# Shaping a nanobody against a Leifsonia DUF2625 family protein

A phenylalanine projecting from a helix is the landmark of this site on a DUF2625 family protein from Leifsonia. Acidic side chains lie on the same helix, and nearby strands and loops complete the surface.

Target sequence, possibly a single domain: MAGLQLTEWSTLGAIAVHTGGLLLDNRWLRMLGGGAHGLPALAEQNSLESSRSHLVVAFDVLGGQFAIDGGGLGIAAGEVCYWGPDTLAWSGIGVGYSAFLRWALGGGLAEFYGSLRWEGWQEENRVLRMDQGWSLYPPPFAEQGKDANAVSRASVPFGELLGFYADVARQL

Starting nanobody: QVQLQESGGGLVQAGGSLRLSCVASGRSISGDLNVWFRQAPGKERKFVAAIFRESTLYAESVKGRFTISRDNAKNTVHLQMNSLKPEDTAVYYCHSYSIPDKEDYWGKGTQVTVSS

Folding the sequences together gives this model.
């Protein structure tokens, strides 16, 4: 966890010890903690850190991930980065974990996800199980998939969604 | 350019099986994102299954019943459909997306009708 500040570790540690995880913004964002809500624990999710790459701290329902750059992403060690189906690449949020958490709890997700959400997403998301995600077609990384209101949606197994997008990303 | 032709649809009783095929011509689609969709009358077109290289992705409504596969030698994508239900009744479309070219291709569709 190179580049993390002591206060960022204290905040992350508090989430891991005192919560099983957090479900934010109509269960759209799944913040990892000590393990609950059908979510893996932070330690479980990150148990195979063979390269000091990054620490995954949250998933969204589209298969996107937030992670702290441990130095292996090459973006900004100690800062939170996002990887999503819209770019299939890591990009920095520009802040550490504590500021990221405040931003996510404080309503920042609405603007961040605006282009990835569709009319009625809140109601549709209520029935999505924690082991599922939304597959969008055309996919968000395709030119034809840039309008989330014009795409088809299907609930899919979450692990398959993650693996599928990881495989596509290796081709880009 | 790529042309896609679906086959294997038809009428089947609930609990039965069908195997759909999508034969591509014009170029190899083995490097494409290959997807099956379906569209029931009066409904929106819905994702069914996708295959890319070794990875597959299934809609929850068909997981465990349907299997997508690709035969690269025949430039063909298959959808094996088992334990069919009346709600699987639809026109099934094959789709291929070229990631480097940012182009997509659709087949004309094949009708699947599942009677109760």
């Amino acid at each position: 966890m190179a580049g993390l500040q002591l206060t960022e570790w204290s905040t992350l540690g508090a989430i891991a010890v005192h919560t099983g995880g957090l479900l934010l913004d109509n269960r759209w964002l799944r913040m990892l903690g000590g393990g609950a809500h059908g979510l893996p624990a932070l330690a479980e999710q990150n148990s195979l850190e063979s390269s000091r790459s990054h620490l995954v701290v949250a998933f969204d329902v589209l298969g996107g991930q937030f992670a702290i750059d441990g130095g292996g992403l090459g973006i900004a060690a100690g800062e939170v980065c996002y990887w999503g189906p819209d770019t299939l690449a890591w990009s920095g949020i520009g802040v550490g974990y504590s500021a990221f958490l405040r931003w996510a709890l404080g309503g920042g997700l609405a603007e961040f996800y605006g282009s990835l959400r569709w009319e009625g997403w809140q109601e549709e998301n209520r029935v999505l199980r924690m082991d599922q995600g939304w597959s969008l077609y055309p996919p968000p990384f395709a030119e034809q998939g840039k309008d989330a209101n014009a795409v088809s949606r299907a609930s899919v197994p979450f692990g398959e969604l993650l693996g599928f997008y990881a495989d596509v990303a290796r081709q880009l | 350019q790529v042309q896609l032709q679906e086959s294997g649809g038809g009428l089947v009783q609930a609990g039965g099986s069908l195997r759909l095929s999508c034969v591509a011509s014009g170029r190899s689609i083995s490097g494409d994102l290959n997807v099956w969709f379906r569209q029931a009358p009066g409904k929106e077109r819905k994702f069914v299954a996708a295959i890319f290289r070794e990875s597959t992705l299934y809609a929850e409504s068909v997981k465990g019943r349907f299997t997508i596969s690709r035969d690269n030698a025949k430039n063909t994508v298959h959808l094996q459909m088992n334990s069919l239900k009346p709600e699987d009744t639809a026109v099934y479309y094959c789709h291929s997306y070229s990631i480097p070219d940012k182009e997509d291709y659709w087949g004309k569709g094949t009708q699947v009708t599942v009677s109760s």

Nanobody positions are numbered sequentially along the chain, without an antibody numbering scheme. Every structure and every shift in binding described here came from computation, and none was checked by measurement. Each design added one swap to the best nanobody so far, called the incumbent.

## 1. Ser55Ala

For Ser55Ala, predicted binding to the target was lower. In CDR2, Ser55 had rested against the target's Phe164 and Asp167 and hydrogen-bonded to the aspartate. Alanine kept both neighbours but had no hydroxyl to donate. That missing bond probably explains the drop, which came despite a new one from the nanobody's Tyr97 to the backbone of target Glu143. Serine stayed.

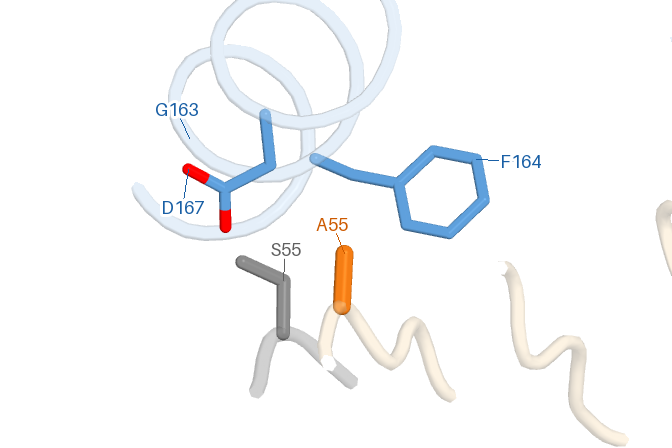
Ser55Ala near Gly163, Phe164 and Asp167, with the old side chain gray, the new one orange and target residues blue. In every panel, a dashed line is a polar contact in that particular model; the text counts only contacts that most of the models share.

## 2. Ile99Asn

With Ile99Asn, the design was predicted to underperform the incumbent. Both side chains at this CDR3 position touched the target's Leu172, but a polar amide is presumably a poorer partner for leucine. Among other shifts, the nanobody's His95 lost its hydrogen bond and packing with target Tyr137, so the cost may not have been purely local. Isoleucine was retained.

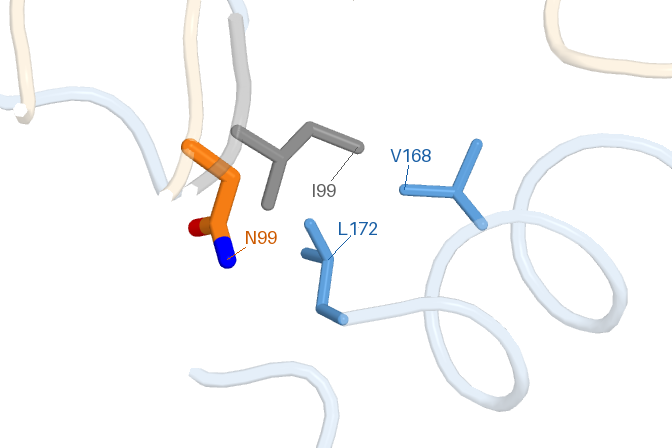
Ile99Asn beside the target's Val168 and Leu172.

## 3. Leu57Ile

Against the incumbent, Leu57Ile came out weaker in predicted binding. Leu57, in CDR2, nestled among the target's Val156, Glu160, Leu161 and Phe164, and isoleucine reached the same residues. The contacts therefore did not explain the loss, although branching closer to the backbone may have spoiled the fit. The swap was dropped.

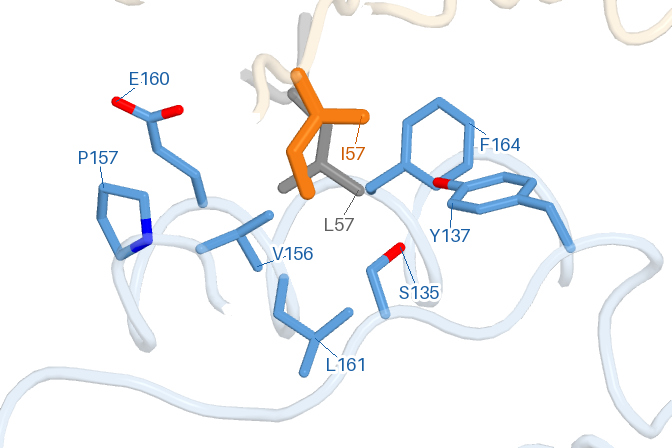
Leu57Ile among target residues including Val156, Glu160, Leu161 and Phe164.

## 4. Ala59Arg

The Ala59Arg swap boosted predicted affinity for the target. Ala59, in CDR2, had only grazed the target strand from Ala154 to Val156, whereas arginine lay against Ala154. Its longer side chain plausibly covered the strand better, even though the nanobody's Arg45 and Glu60 gave up some contacts nearby. This design became the incumbent.

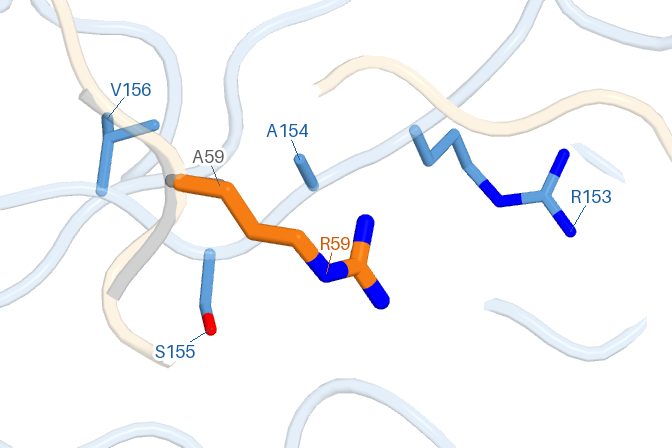
Ala59Arg along the target's Arg153, Ala154, Ser155 and Val156.

## 5. His95Ala

For His95Ala, computed binding was much lower. The CDR3 histidine had both leaned on the target's Tyr137 and hydrogen-bonded to it, while alanine made no lasting contact with the target. Hydrogen bonds elsewhere rearranged too, but the simplest reading is that a methyl group could not replace the ring's contribution. Histidine stayed.

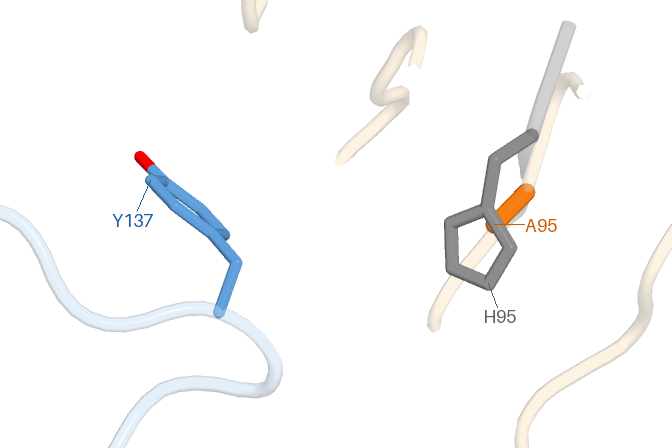
His95Ala opposite the target's Tyr137.

## 6. Leu57Phe

The Leu57Phe design fell far short of the incumbent in the predictions. It yielded no reliable bound structure, so its contacts could not be read. A rigid ring may have been too bulky for leucine's space between target Val156 and Phe164. Together with the isoleucine result, this suggested that shape mattered here as well as hydrophobicity. Leucine remained.

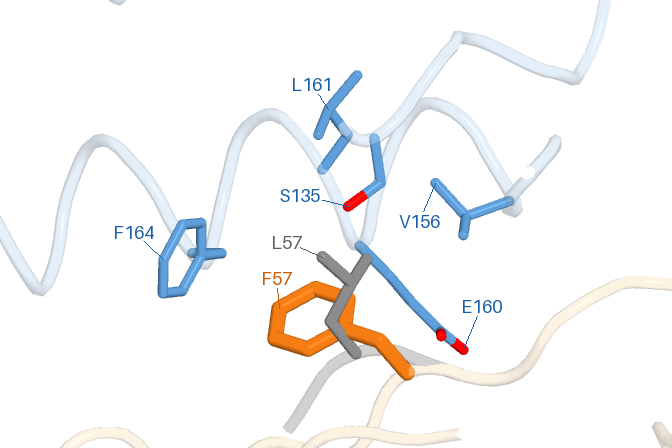
Leu57Phe with the target's Ser135, Val156, Glu160, Leu161 and Phe164.

## 7. Ser55Asp

Compared with the incumbent, Ser55Asp was predicted to bind far more weakly. The complex could not be modelled with confidence. Serine had hydrogen-bonded to the target's Asp167, and aspartate would have brought a like charge to that spot, probably causing repulsion. Like alanine, it lacked serine's donor group, and it too was discarded.

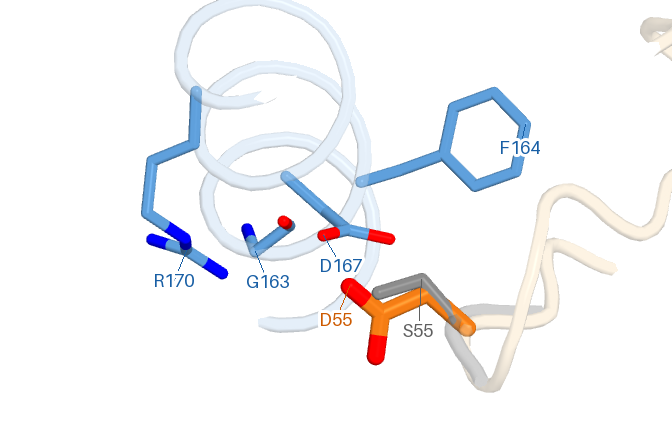
Ser55Asp near the target's Gly163, Phe164, Asp167 and Arg170.

## 8. Asp104Glu

The Asp104Glu swap raised predicted affinity. It kept the negative charge at this CDR3 position and added one methylene, yet both side chains merely brushed the target's Gln144. The nanobody's Ile99 also lost touch with target Phe141. The contacts offered no explanation for the gain, but Glu104 was carried forward alongside Arg59.

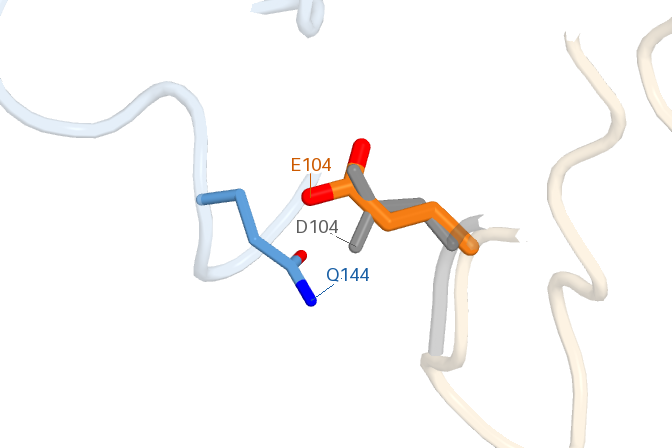
Asp104Glu near the target's Gln144.

## 9. Phe52Ile

For Phe52Ile, predicted binding held about steady. Phe52, in CDR2, lay along the target helix against Phe164, Asp167, Val168 and Gln171, and isoleucine met all of them, while contacts elsewhere were both gained and lost. An aliphatic side chain apparently covered this patch about as well as a ring. With no clear gain, the incumbent kept phenylalanine.

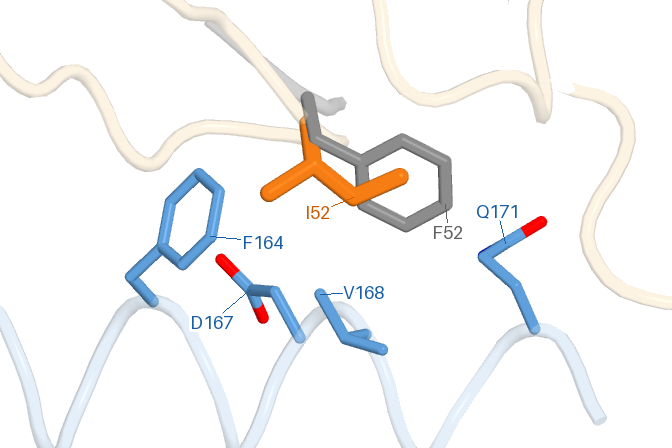
Phe52Ile against the target's Phe164, Asp167, Val168 and Gln171.

## 10. Tyr97His

With Tyr97His, the design was computed to underperform the incumbent badly. In CDR3, Tyr97 had pressed against Ala142 and hydrogen-bonded to Gln144, both in a target loop. The histidine design gave no trustworthy docked arrangement, so one can only infer that the shorter side chain failed to do both jobs. Tyrosine stayed.

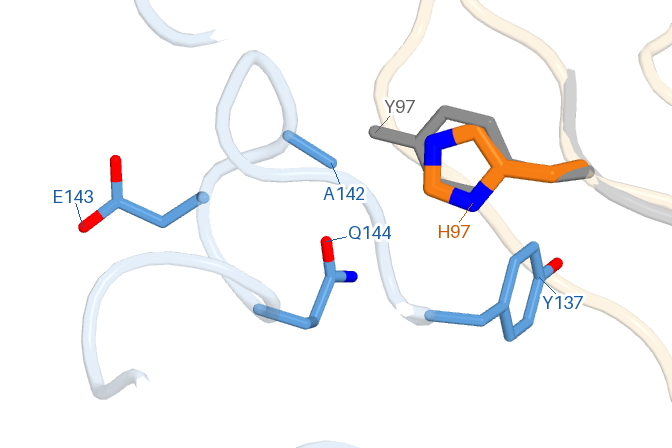
Tyr97His near the target's Tyr137, Ala142, Glu143 and Gln144.

## 11. His95Leu

Next to the incumbent, His95Leu was much weaker in predicted binding. Leucine still touched the target's Tyr137 but could not hydrogen-bond to it, and the nanobody's Tyr58 and Arg59 lost contacts too. Since alanine had also fared poorly, histidine's hydrogen bond, perhaps with its flat shape, seemed to supply something that nonpolar contact could not. The swap was rejected.

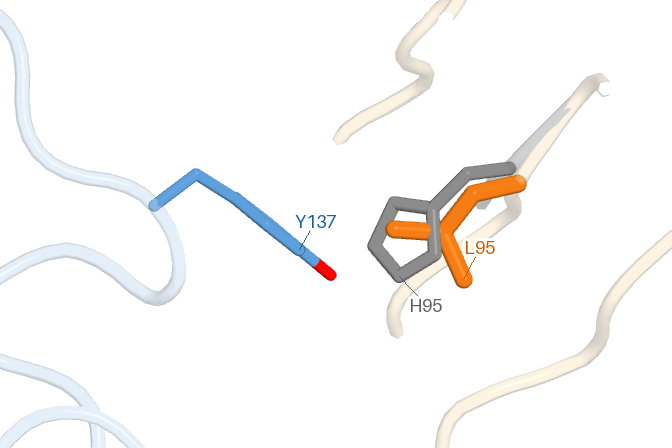
His95Leu beside the target's Tyr137.

## 12. Tyr97Ser

The Tyr97Ser swap severely compromised predicted affinity. Serine offered a hydroxyl but scarcely reached the target's Gln144, losing both that hydrogen bond and the contact with Ala142. Some CDR2 contacts with the target helix disappeared as well. As with histidine, a polar group on a shorter side chain appeared insufficient, and tyrosine was kept.

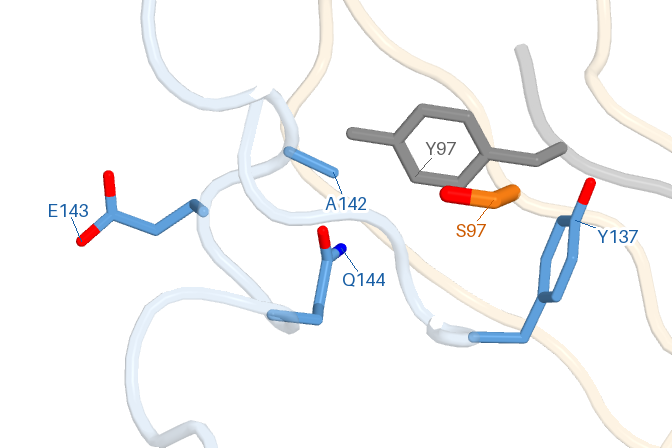
Tyr97Ser with the target's Tyr137, Ala142, Glu143 and Gln144.

## 13. Tyr58Arg

For Tyr58Arg, predicted binding was higher. Tyr58, in CDR2, had engaged the target's Glu160 through a backbone hydrogen bond. Arginine preserved that bond and added a salt bridge to Glu160, while the nanobody's Lys63 surrendered its own. Arginine may simply have been the better-placed partner for this acid, and Ile99 also regained contact with target Phe141. Arg58 joined Arg59 and Glu104 in the new incumbent.

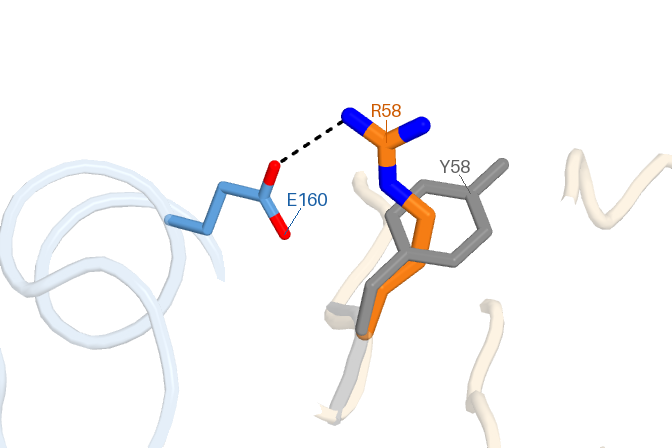
Tyr58Arg beside the target's Glu160.

## 14. Arg53Thr

The Arg53Thr design was predicted to perform much like the incumbent. Arg53, in CDR2, had touched the target's Gln171 and hydrogen-bonded to it. Threonine kept the touch but bonded to target Asp167 instead. Trading one hydrogen bond to the helix for another plausibly left the balance unchanged, and arginine stayed.

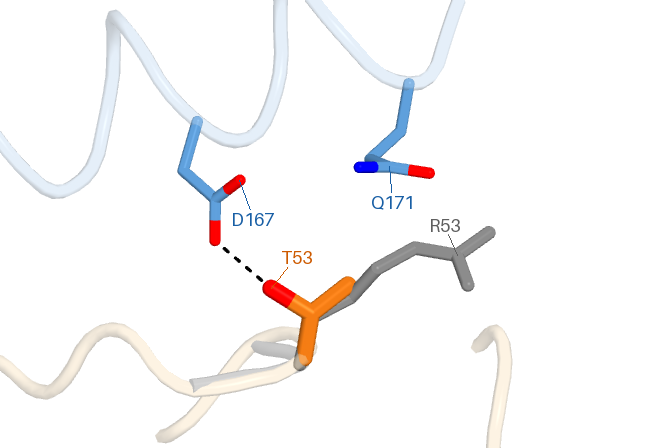
Arg53Thr near the target's Asp167 and Gln171.

## 15. Phe52Tyr

Set against the incumbent, Phe52Tyr was roughly equivalent in predicted binding. Tyrosine covered the same target residues, Phe164, Asp167, Val168 and Gln171, and its hydroxyl made no new bond. The nanobody's Glu54 gained a backbone hydrogen bond to Asp167 without evident benefit. As with isoleucine, covering the patch seemed to be enough. The swap was not adopted.

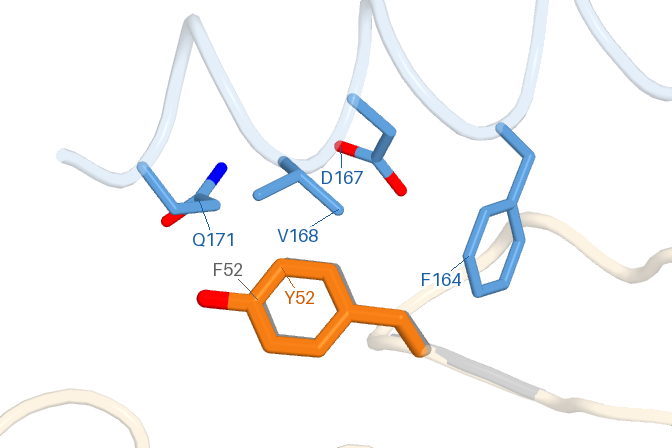
Phe52Tyr against the target's Phe164, Asp167, Val168 and Gln171.

## The resulting nanobody

The best design was the thirteenth, combining Tyr58Arg, Ala59Arg and Asp104Glu. It was predicted to bind far better than the starting nanobody, and its interface was modelled with confidence.

Final sequence: QVQLQESGGGLVQAGGSLRLSCVASGRSISGDLNVWFRQAPGKERKFVAAIFRESTLRRESVKGRFTISRDNAKNTVHLQMNSLKPEDTAVYYCHSYSIPDKEEYWGKGTQVTVSS

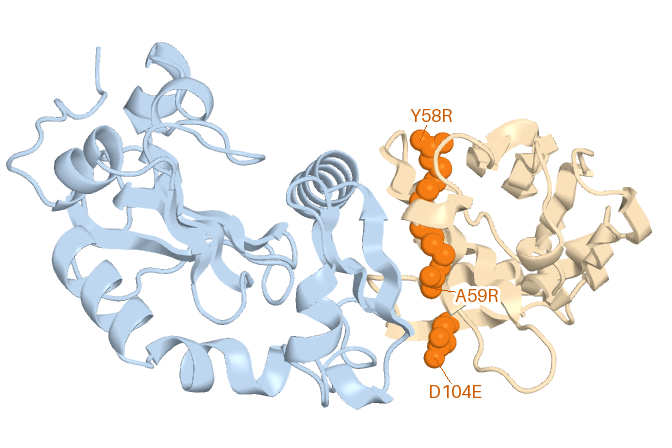
The whole final complex, with the target pale blue, the nanobody pale orange and the side chains that differ from the start as orange spheres.

## What this target wants from a binder

Along the target helix and its neighbouring strand, the predictions favored a close-fitting leucine at nanobody position 57 and a small hydrogen-bond donor, serine, at 55, facing target Asp167. They also favored arginine at 58, paired with target Glu160, and at 59, lying over target Ala154. Position 52 accepted phenylalanine, isoleucine or tyrosine, and 53 accepted arginine or threonine.

In CDR3, they favored side chains that both pack and hydrogen-bond: His95 against the target's Tyr137, and Tyr97 against its Ala142 and Gln144. Hydrophobic isoleucine was preferred to asparagine at 99, beside target Leu172, and glutamate to aspartate at 104, for reasons that remained unclear.

The predictions argued most strongly against an acid at 55, an aromatic ring at 57, nonpolar replacements at 95 and shorter side chains at 97.